Biochemist: How does a binder grip a site where glycines leave a helix's backbone exposed, beside a loop mixing charged and oily side chains? The target is bacterial orotate phosphoribosyltransferase: MTTQRNDDVRKRAQRILQGANVLIEGHFDFGNGYHGRTYLNPHMLFCQPSTIWQLAQDLLDVLPYEISTQVQAVVGPATGGALLAHTLAGLLDGRRSLEHPPCMFAPADYDLEEGLRLRSTYRAVLAGRKVLLADDVRNTGKTLSHCAELVRKAGGEVIATTQIYDRMATIVTLDVPNVPLLEYDARDIHTSTTCPLCAARVPLTSF

The starting minibinder has 66 residues: NYEYLKRQQEFVRRMYLAKRASLSPEEKKEVLAKGRIVFDGLESGEYDDDEMIRLLNEIIDILRRH

Backbone model:
Amino acid sequence: MTTQRNDDVRKRAQRILQGANVLIEGHFDFGNGYHGRTYLNPHMLFCQPSTIWQLAQDLLDVLPYEISTQVQAVVGPATGGALLAHTLAGLLDGRRSLEHPPCMFAPADYDLEEGLRLRSTYRAVLAGRKVLLADDVRNTGKTLSHCAELVRKAGGEVIATTQIYDRMATIVTLDVPNVPLLEYDARDIHTSTTCPLCAARVPLTSF
Amino acid sequence: NYEYLKRQQEFVRRMYLAKRASLSPEEKKEVLAKGRIVFDGLESGEYDDDEMIRLLNEIIDILRRH
């Protein structure tokens, strides 16, 4: 798979996200002392199933073949990660030969006491399986790290992580490959003193 | 025709998964053998369109009995 083909897939994915109002241009305060031109609104993605299906296809197109052929289950945190993970598992499942075992799915649910949890049925599904972890957006990496811990405790093997959008702000990484569809361009991130949009007095949106 | 055959193979795969528990051992053997020919043909790019369509339709006919 060539770098040019991956670039073409990524350009198409970016156009899809912009056209669906998932990737929004503006002047955003990320709350960490940095400003940026681009914000991803994952809720606009969640409500558009056809968009999730197309982006999941694009993700599988850029995922290395040696990873995609080994995946036996996909896990993602509720809510957006789980929606993407179920879509990825379904697409992988349909691509396999008739004799190949089904590709399984398990969500990691929010839990007030533990943060995230796997219900017992899902823990049993994951035992002995090679697992792809999926999330719609990766920020710090803490959520995916927690999912990895849960999968490993259940007896699964995490072989890769993937997401639609990587904010390039990770502080926790895993010892497996990470495959983003899109990455935030660091050249579009500025401090308030260097921000061209502040200099042009474009109104700032805060979260 | 490649994209059409890929879509038909995926349709057959999903139907098979839904109905496989209902198949007799002979039906399962036949379905899996024909499915392997289609899968390998599409992966290699060496196939006859009419043969692939025929095999897929024969699998569908078996699965529809259930």
């Amino acid at each position: 798979m060539t770098t040019q083909r991956n670039d073409d897939v990524r350009k198409r994915a970016q156009r899809i996200l912009q056209g669906a109002n998932v990737l929004i241009e503006g002047h955003f305060d990320f709350g960490n002392g940095y400003h940026g031109r681009t914000y991803l609104n994952p809720h606009m993605l969640f409500c558009q199933p056809s968009t999730i299906w197309q982006l999941a296809q694009d993700l599988l197109d850029v995922l290395p073949y040696e990873i995609s052929t080994q995946v036996q289950a996909v896990v993602g945190p509720a809510t957006g990660g789980a929606l993407l993970a179920h879509t990825l598992a379904g697409l992988l499942d349909g691509r396999r030969s008739l004799e190949h075992p089904p590709c399984m799915f398990a969500p990691a649910d929010y839990d007030l006491e533990e943060g995230l949890r796997l219900r017992s049925t899902y823990r049993a599904v994951l035992a002995g399986r090679k697992v792809l972890l999926a999330d719609d957006v990766r920020n710090t990496g803490k959520t995916l790290s927690h999912c990895a811990e849960l999968v490993r405790k259940a007896g699964g093997e995490v072989i890769a992580t993937t997401q639609i959008y990587d904010r390039m702000a990770t502080i926790v990484t895993l010892d497996v490959p990470n495959v983003p569809l899109l990455e935030y361009d660091a050249r579009d991130i500025h401090t308030s003193t260097t921000c061209p949009l502040c200099a042009a007095r474009v109104p700032l949106t805060s979260f | 025709n490649y994209e059409y055959l890929k879509r038909q193979q995926e349709f057959v795969r999903r139907m098979y998964l839904a109905k496989r528990a209902s198949l007799s051992p002979e039906e399962k053997k036949e379905v899996l053998a024909k499915g392997r020919i289609v899968f390998d043909g599409l992966e290699s790019g060496e196939y006859d369109d009419d043969e692939m369509i025929r095999l897929l339709n024969e699998i569908i006919d078996i699965l529809r009995r259930h």

Structural biologist: Every structure and outcome here is computed rather than measured. Initially, the binder's first helix meets the target from Gly90 to His100, while its second lies against target loop residues Ser97 to Glu99.

Biochemist: Consider Q9W, at a first-helix glutamine with no lasting target contact. Does it raise, lower, or preserve binding?

Structural biologist: It raises predicted binding and becomes the parent sequence, the basis for further changes. Trp9 hydrogen-bonds to the target's Arg96 backbone and rests against Ser97 and Leu98, while binder Glu43 gains a hydrogen bond to target Tyr65. The indole probably suits this loop by combining a donor with a broad face.

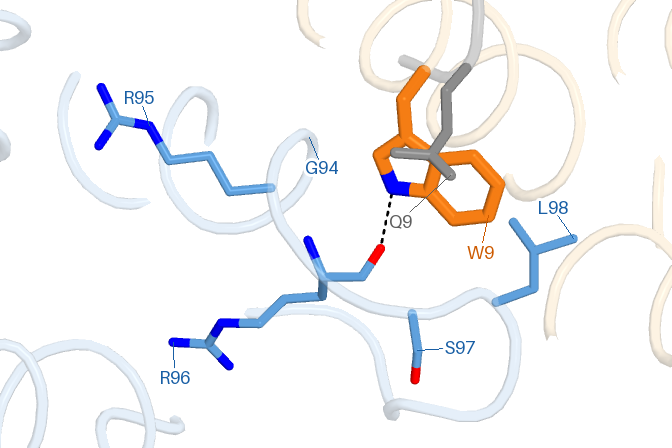
Q9W beside target Arg96, Ser97 and Leu98, with the old side chain gray, the new one orange and target residues blue. The close-ups each come from a single predicted structure, whose polar contacts are dashed; the text goes by what most predictions agree on, which may be fewer bonds.

Biochemist: Binder Glu10 lies against target Gly94. Does E10Q strengthen the hold?

Structural biologist: No, predicted binding stays roughly where it was, so the parent sequence stands. Gln10 also touches Gly94, suggesting that the charge matters little.

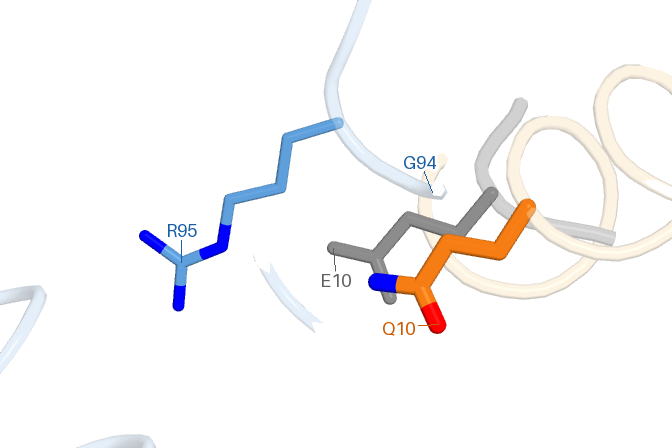
E10Q beside target Gly94 and Arg95.

Biochemist: Binder Arg14 hydrogen-bonds to the target's Gly90 backbone and touches Gly94; second-helix Leu32 meets target Leu98. Would switching to R14T/L32I improve our hit?

Structural biologist: No, a predicted setback. Thr14 loses steady contact, whereas Ile32 touches target Leu98 and Glu99. Threonine may be too short, though either change could be responsible.

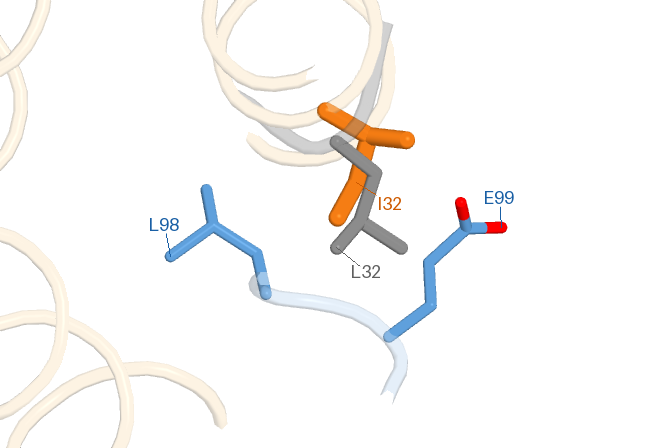
L32I beside target Leu98 and Glu99.

Biochemist: Should E10Q/R14W/A21S go into affinity maturation? Binder Glu10 and Arg14 share target Gly94, Arg14 bonds to Gly90, and Ala21 has no steady partner.

Structural biologist: Yes, it is predicted to boost binding, and all three carry forward. Trp14 keeps the backbone hydrogen bond and covers target Gly90, Leu91, Asp93 and Gly94. Binder Arg13 and Leu17 also settle against Asp93. The glycines plausibly leave room for a flat ring, although this design doesn't isolate the tryptophan.

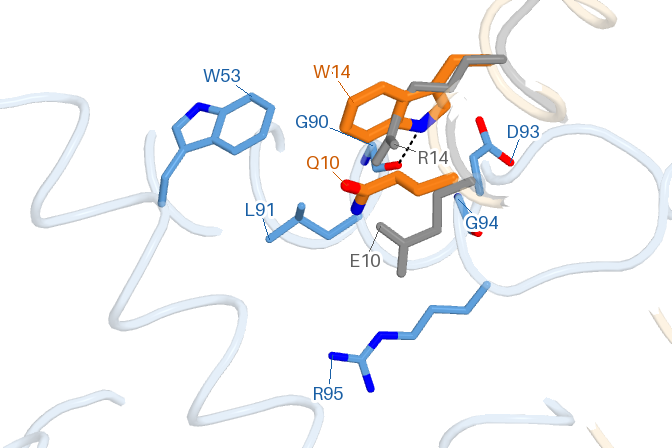
R14W and E10Q beside target Trp53, Gly90, Leu91, Asp93 and Gly94.

Biochemist: On the binder's second helix, Phe39 leans on target Arg96 and Ser97. Your verdict on F39Y: tighter, looser, or the same?

Structural biologist: Looser, in the prediction. Tyr39 touches the same residues, so the contacts don't explain the loss. Its hydroxyl may be costly to strip of water.

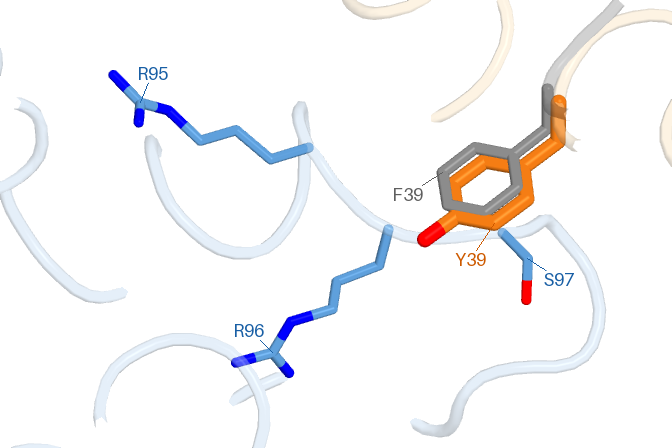
F39Y beside target Arg95, Arg96 and Ser97.

Biochemist: Take L32W, where the leucine touches target Leu98. Does binding rise, fall, or hold?

Structural biologist: It is predicted to fall. Trp32 contacts target Glu99 instead of Leu98, probably sacrificing a well-matched hydrophobic pairing.

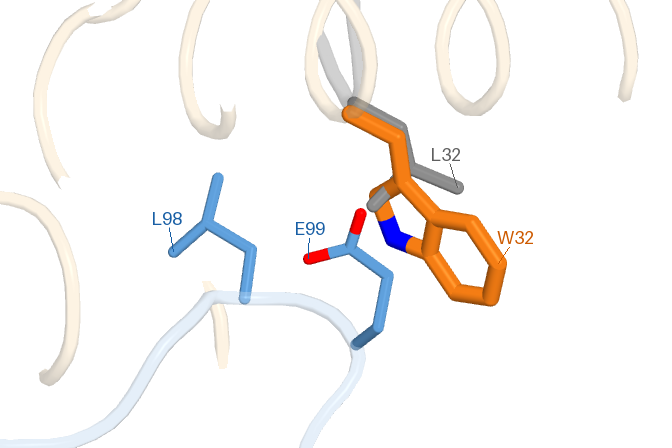
L32W beside target Leu98 and Glu99.

Biochemist: In the binder's first helix, Leu17 meets target Asp93 and Arg20 grazes target Pro102. Does L17Y/R20I strengthen the grip?

Structural biologist: No, modelled binding gets much weaker. Tyr17 moves to Pro102, Ile20 has no stable contact, and binder Trp14 loses target Leu91. The bulky tyrosine may disturb its neighbour, but losing the arginine could also matter.

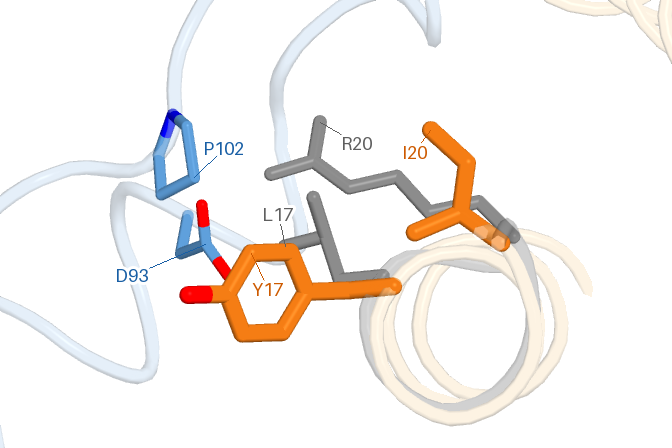
L17Y/R20I beside target Asp93 and Pro102.

Biochemist: Binder Trp9 bonds to the target's Arg96 backbone and touches Ser97 and Leu98. Would W9Y improve on the parent sequence?

Structural biologist: No, it is a computed step back. Tyr9 touches target Arg96 and Leu98 and hydrogen-bonds to both backbones, but leaves Ser97. The indole's shape seems to count for more than an added hydrogen bond.

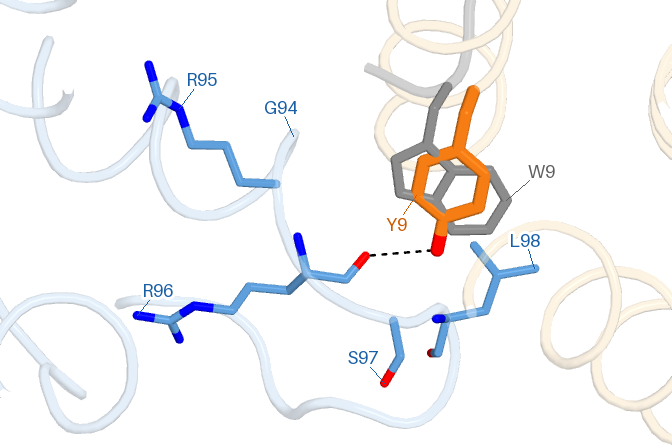
W9Y beside target Arg96, Ser97 and Leu98.

Biochemist: Does L17V/S24T belong in the maturation round? Binder Leu17 contacts target Asp93, while Ser24 sits in a binder loop without a steady target partner.

Structural biologist: Yes, predicted binding improves, making this the parent sequence. Val17 rests on target Pro102, Thr24 stays out of contact, and binder Arg13 gives up its bond to the target's Leu98 backbone. A compact hydrophobic group may fit the proline well, though Thr24 could contribute indirectly.

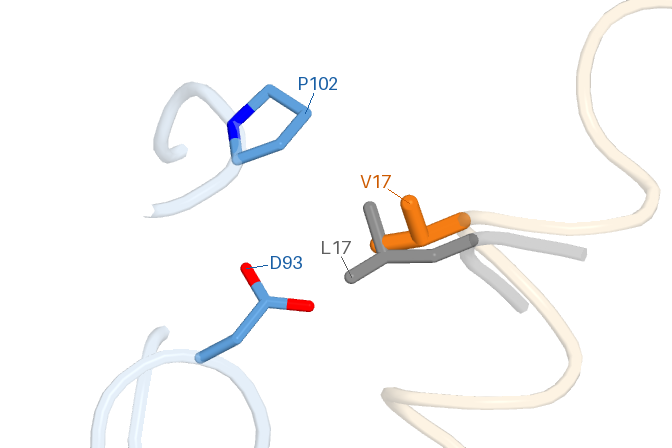
L17V beside target Asp93 and Pro102.

Biochemist: Binder Arg13 forms a salt bridge with target Asp93 and hydrogen-bonds to the backbones of Asp93, Ser97, His100 and Pro101. Binder Arg20 meets target Pro102. Is R13P/R20K tighter, looser, or the same?

Structural biologist: Far looser, by prediction. The binder cannot be placed reliably, so its new contacts are unknown. Proline cannot reproduce arginine's network and probably distorts the helix, although the lysine's share is unresolved.

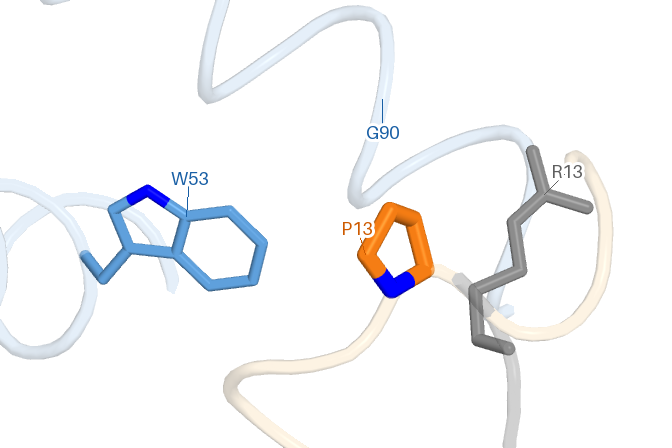
R13P near target Trp53 and Gly90, with the old binder overlaid on the new pose.

Biochemist: Consider Y16F/F39K. Binder Tyr16 touches target Leu98, and Phe39 touches target Arg96 and Ser97. What happens to binding?

Structural biologist: Predicted binding drops sharply. Phe16 retains Leu98, while Lys39 keeps Ser97 and trades Arg96 for a hydrogen bond to the target's Arg95 backbone. Replacing a ring with a positive charge near arginines may be unfavorable, as may removing Tyr16's hydroxyl.

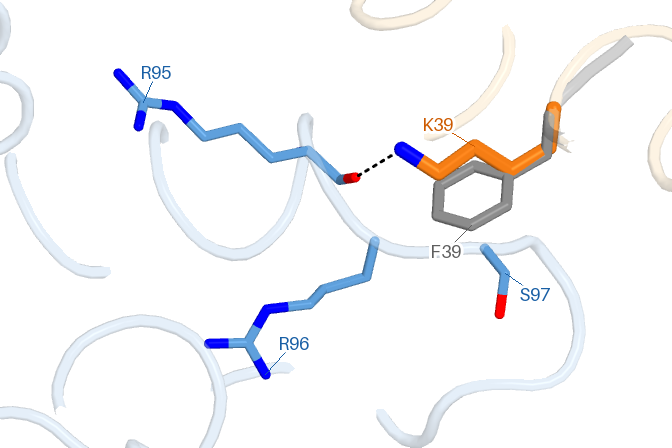
F39K beside target Arg95, Arg96 and Ser97.

Biochemist: Binder Gln10 and Tyr16 contact target Gly94 and Leu98, respectively. Does Q10Y/Y16F strengthen the hold?

Structural biologist: No, binding is expected to weaken. Tyr10 touches target Leu91, Gly94 and Arg95, hydrogen-bonding to the last, and Phe16 keeps Leu98. However, binder Trp14 no longer lies against target Gly90. The neighbouring rings may compete for space, but Y16F could also carry a cost.

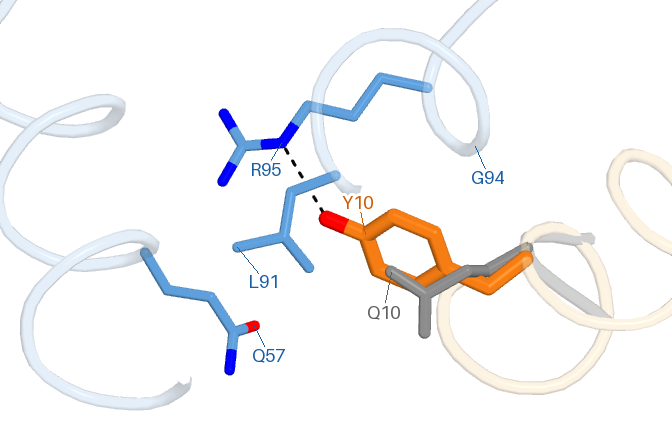
Q10Y beside target Gln57, Leu91, Gly94 and Arg95.

Biochemist: Binder Trp9 holds target residues Arg96 to Leu98, Trp14 now covers target Trp53, Gly90 and Gly94, and Val17 meets target Pro102. Would W9Q/W14F/V17L make a better hit?

Structural biologist: No, a large predicted setback. Gln9 lets go of the loop, Phe14 loses Trp53 and the Gly90 hydrogen bond, and Leu17 returns to target Asp93. Binder Arg13 regains its backbone bond to target Leu98 but loses contact with Arg96. Removing both indoles probably hurts, though the effects cannot be separated.

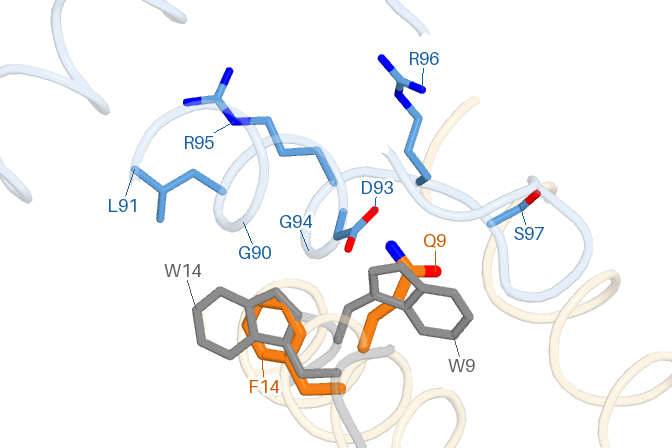
W14F and W9Q beside target Gly90, Asp93, Gly94, Arg96 and Ser97.

Biochemist: Should W14Q/V17R go into maturation? It replaces that same tryptophan over the target's glycines and the valine against Pro102.

Structural biologist: No, it is predicted to undermine binding severely. Gln14 makes no lasting contact, while Arg17 still reaches Pro102. Binder Arg13, Arg20 and Arg36 lose their respective links to target Pro101, Pro102 and Glu99, though binder Glu43 bonds to target Tyr65. Together, the changes seem to unsettle the wider interface.

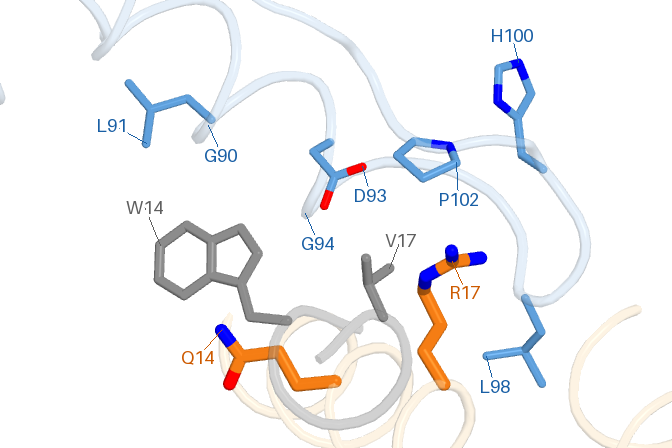
W14Q/V17R beside target Gly90, Asp93, Gly94 and Pro102.

Biochemist: Give a verdict on W14F/I60S. Binder Trp14 touches target Trp53 and both glycines; Ile60, in the third helix, has no steady target contact.

Structural biologist: Much looser, as modelled. Phe14 touches target Gly90, Asp93 and Gly94 but again lacks Trp53 and the hydrogen bond. That may explain the loss, but Ser60, still off the interface, could also destabilize the binder's fold.

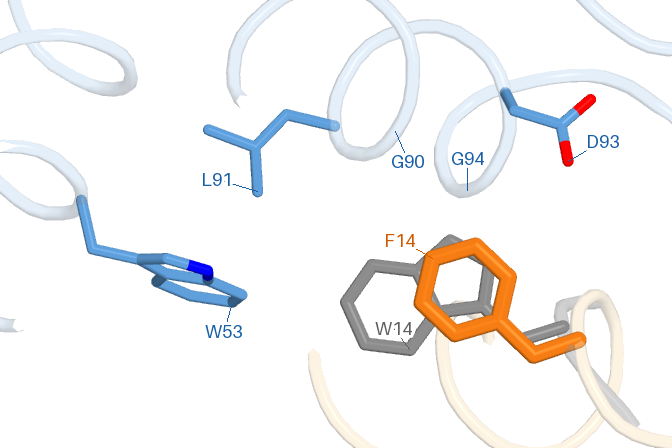
W14F beside target Trp53, Gly90, Asp93 and Gly94.

Biochemist: Consider Y16L/E43D, where binder Tyr16 rests on target Leu98 and Glu43 only brushes target Tyr65. Is binding raised, lowered, or preserved?

Structural biologist: Greatly lowered, in the prediction. No trustworthy bound arrangement emerges, so contacts cannot explain why. Leu98 may need an aromatic partner, but neither change is tested alone.

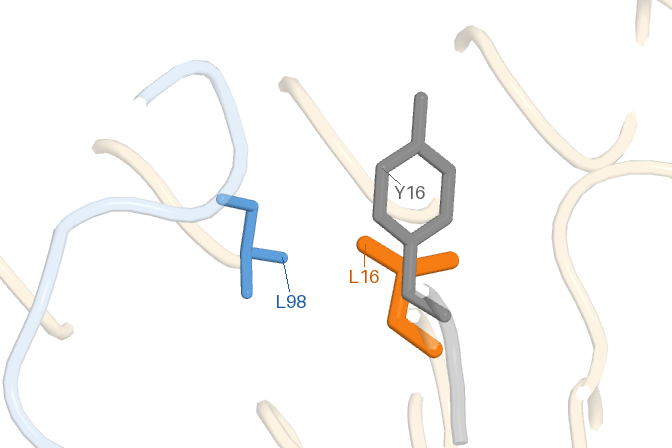
Y16L beside target Leu98.

Biochemist: Which design comes out best overall?

Structural biologist: The one carrying Q9W/E10Q/R14W/L17V/A21S/S24T, with a confidently modelled interface and far better predicted binding than the start: NYEYLKRQWQFVRWMYVAKRSSLTPEEKKEVLAKGRIVFDGLESGEYDDDEMIRLLNEIIDILRRH

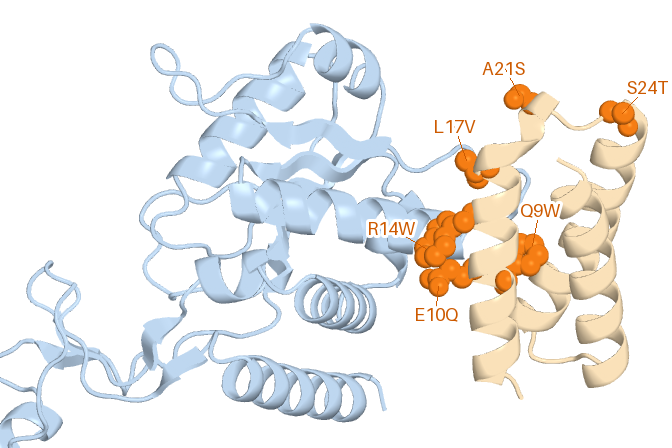
The final complex, with the target pale blue, the binder pale orange and side chains that differ from the start as orange spheres.

Biochemist: So what does this target want from a binder?

Structural biologist: The predictions favor first-helix side chains that cover the target while hydrogen-bonding to its backbone: Trp9 on the loop, Trp14 over the glycines, and Arg13 between them, paired with target Asp93. They favor surrounding target Leu98 with binder Trp9, Tyr16 and Leu32, and meeting target Pro102 with compact Val17 and with Arg20. On the second helix, Phe39 lies against target Arg96 and Ser97, and Arg36 pairs with target Glu99. Binder position 10 accepts glutamate or glutamine.

Single changes argue against tyrosine at binder positions 9 and 39 and tryptophan at 32. Less certainly, combined changes argue against proline at 13, replacing Trp14 or Tyr16, bulky residues at 10 or 17, and lysine at 39. Extra contacts alone do not ensure better predicted binding, especially when they displace existing ones.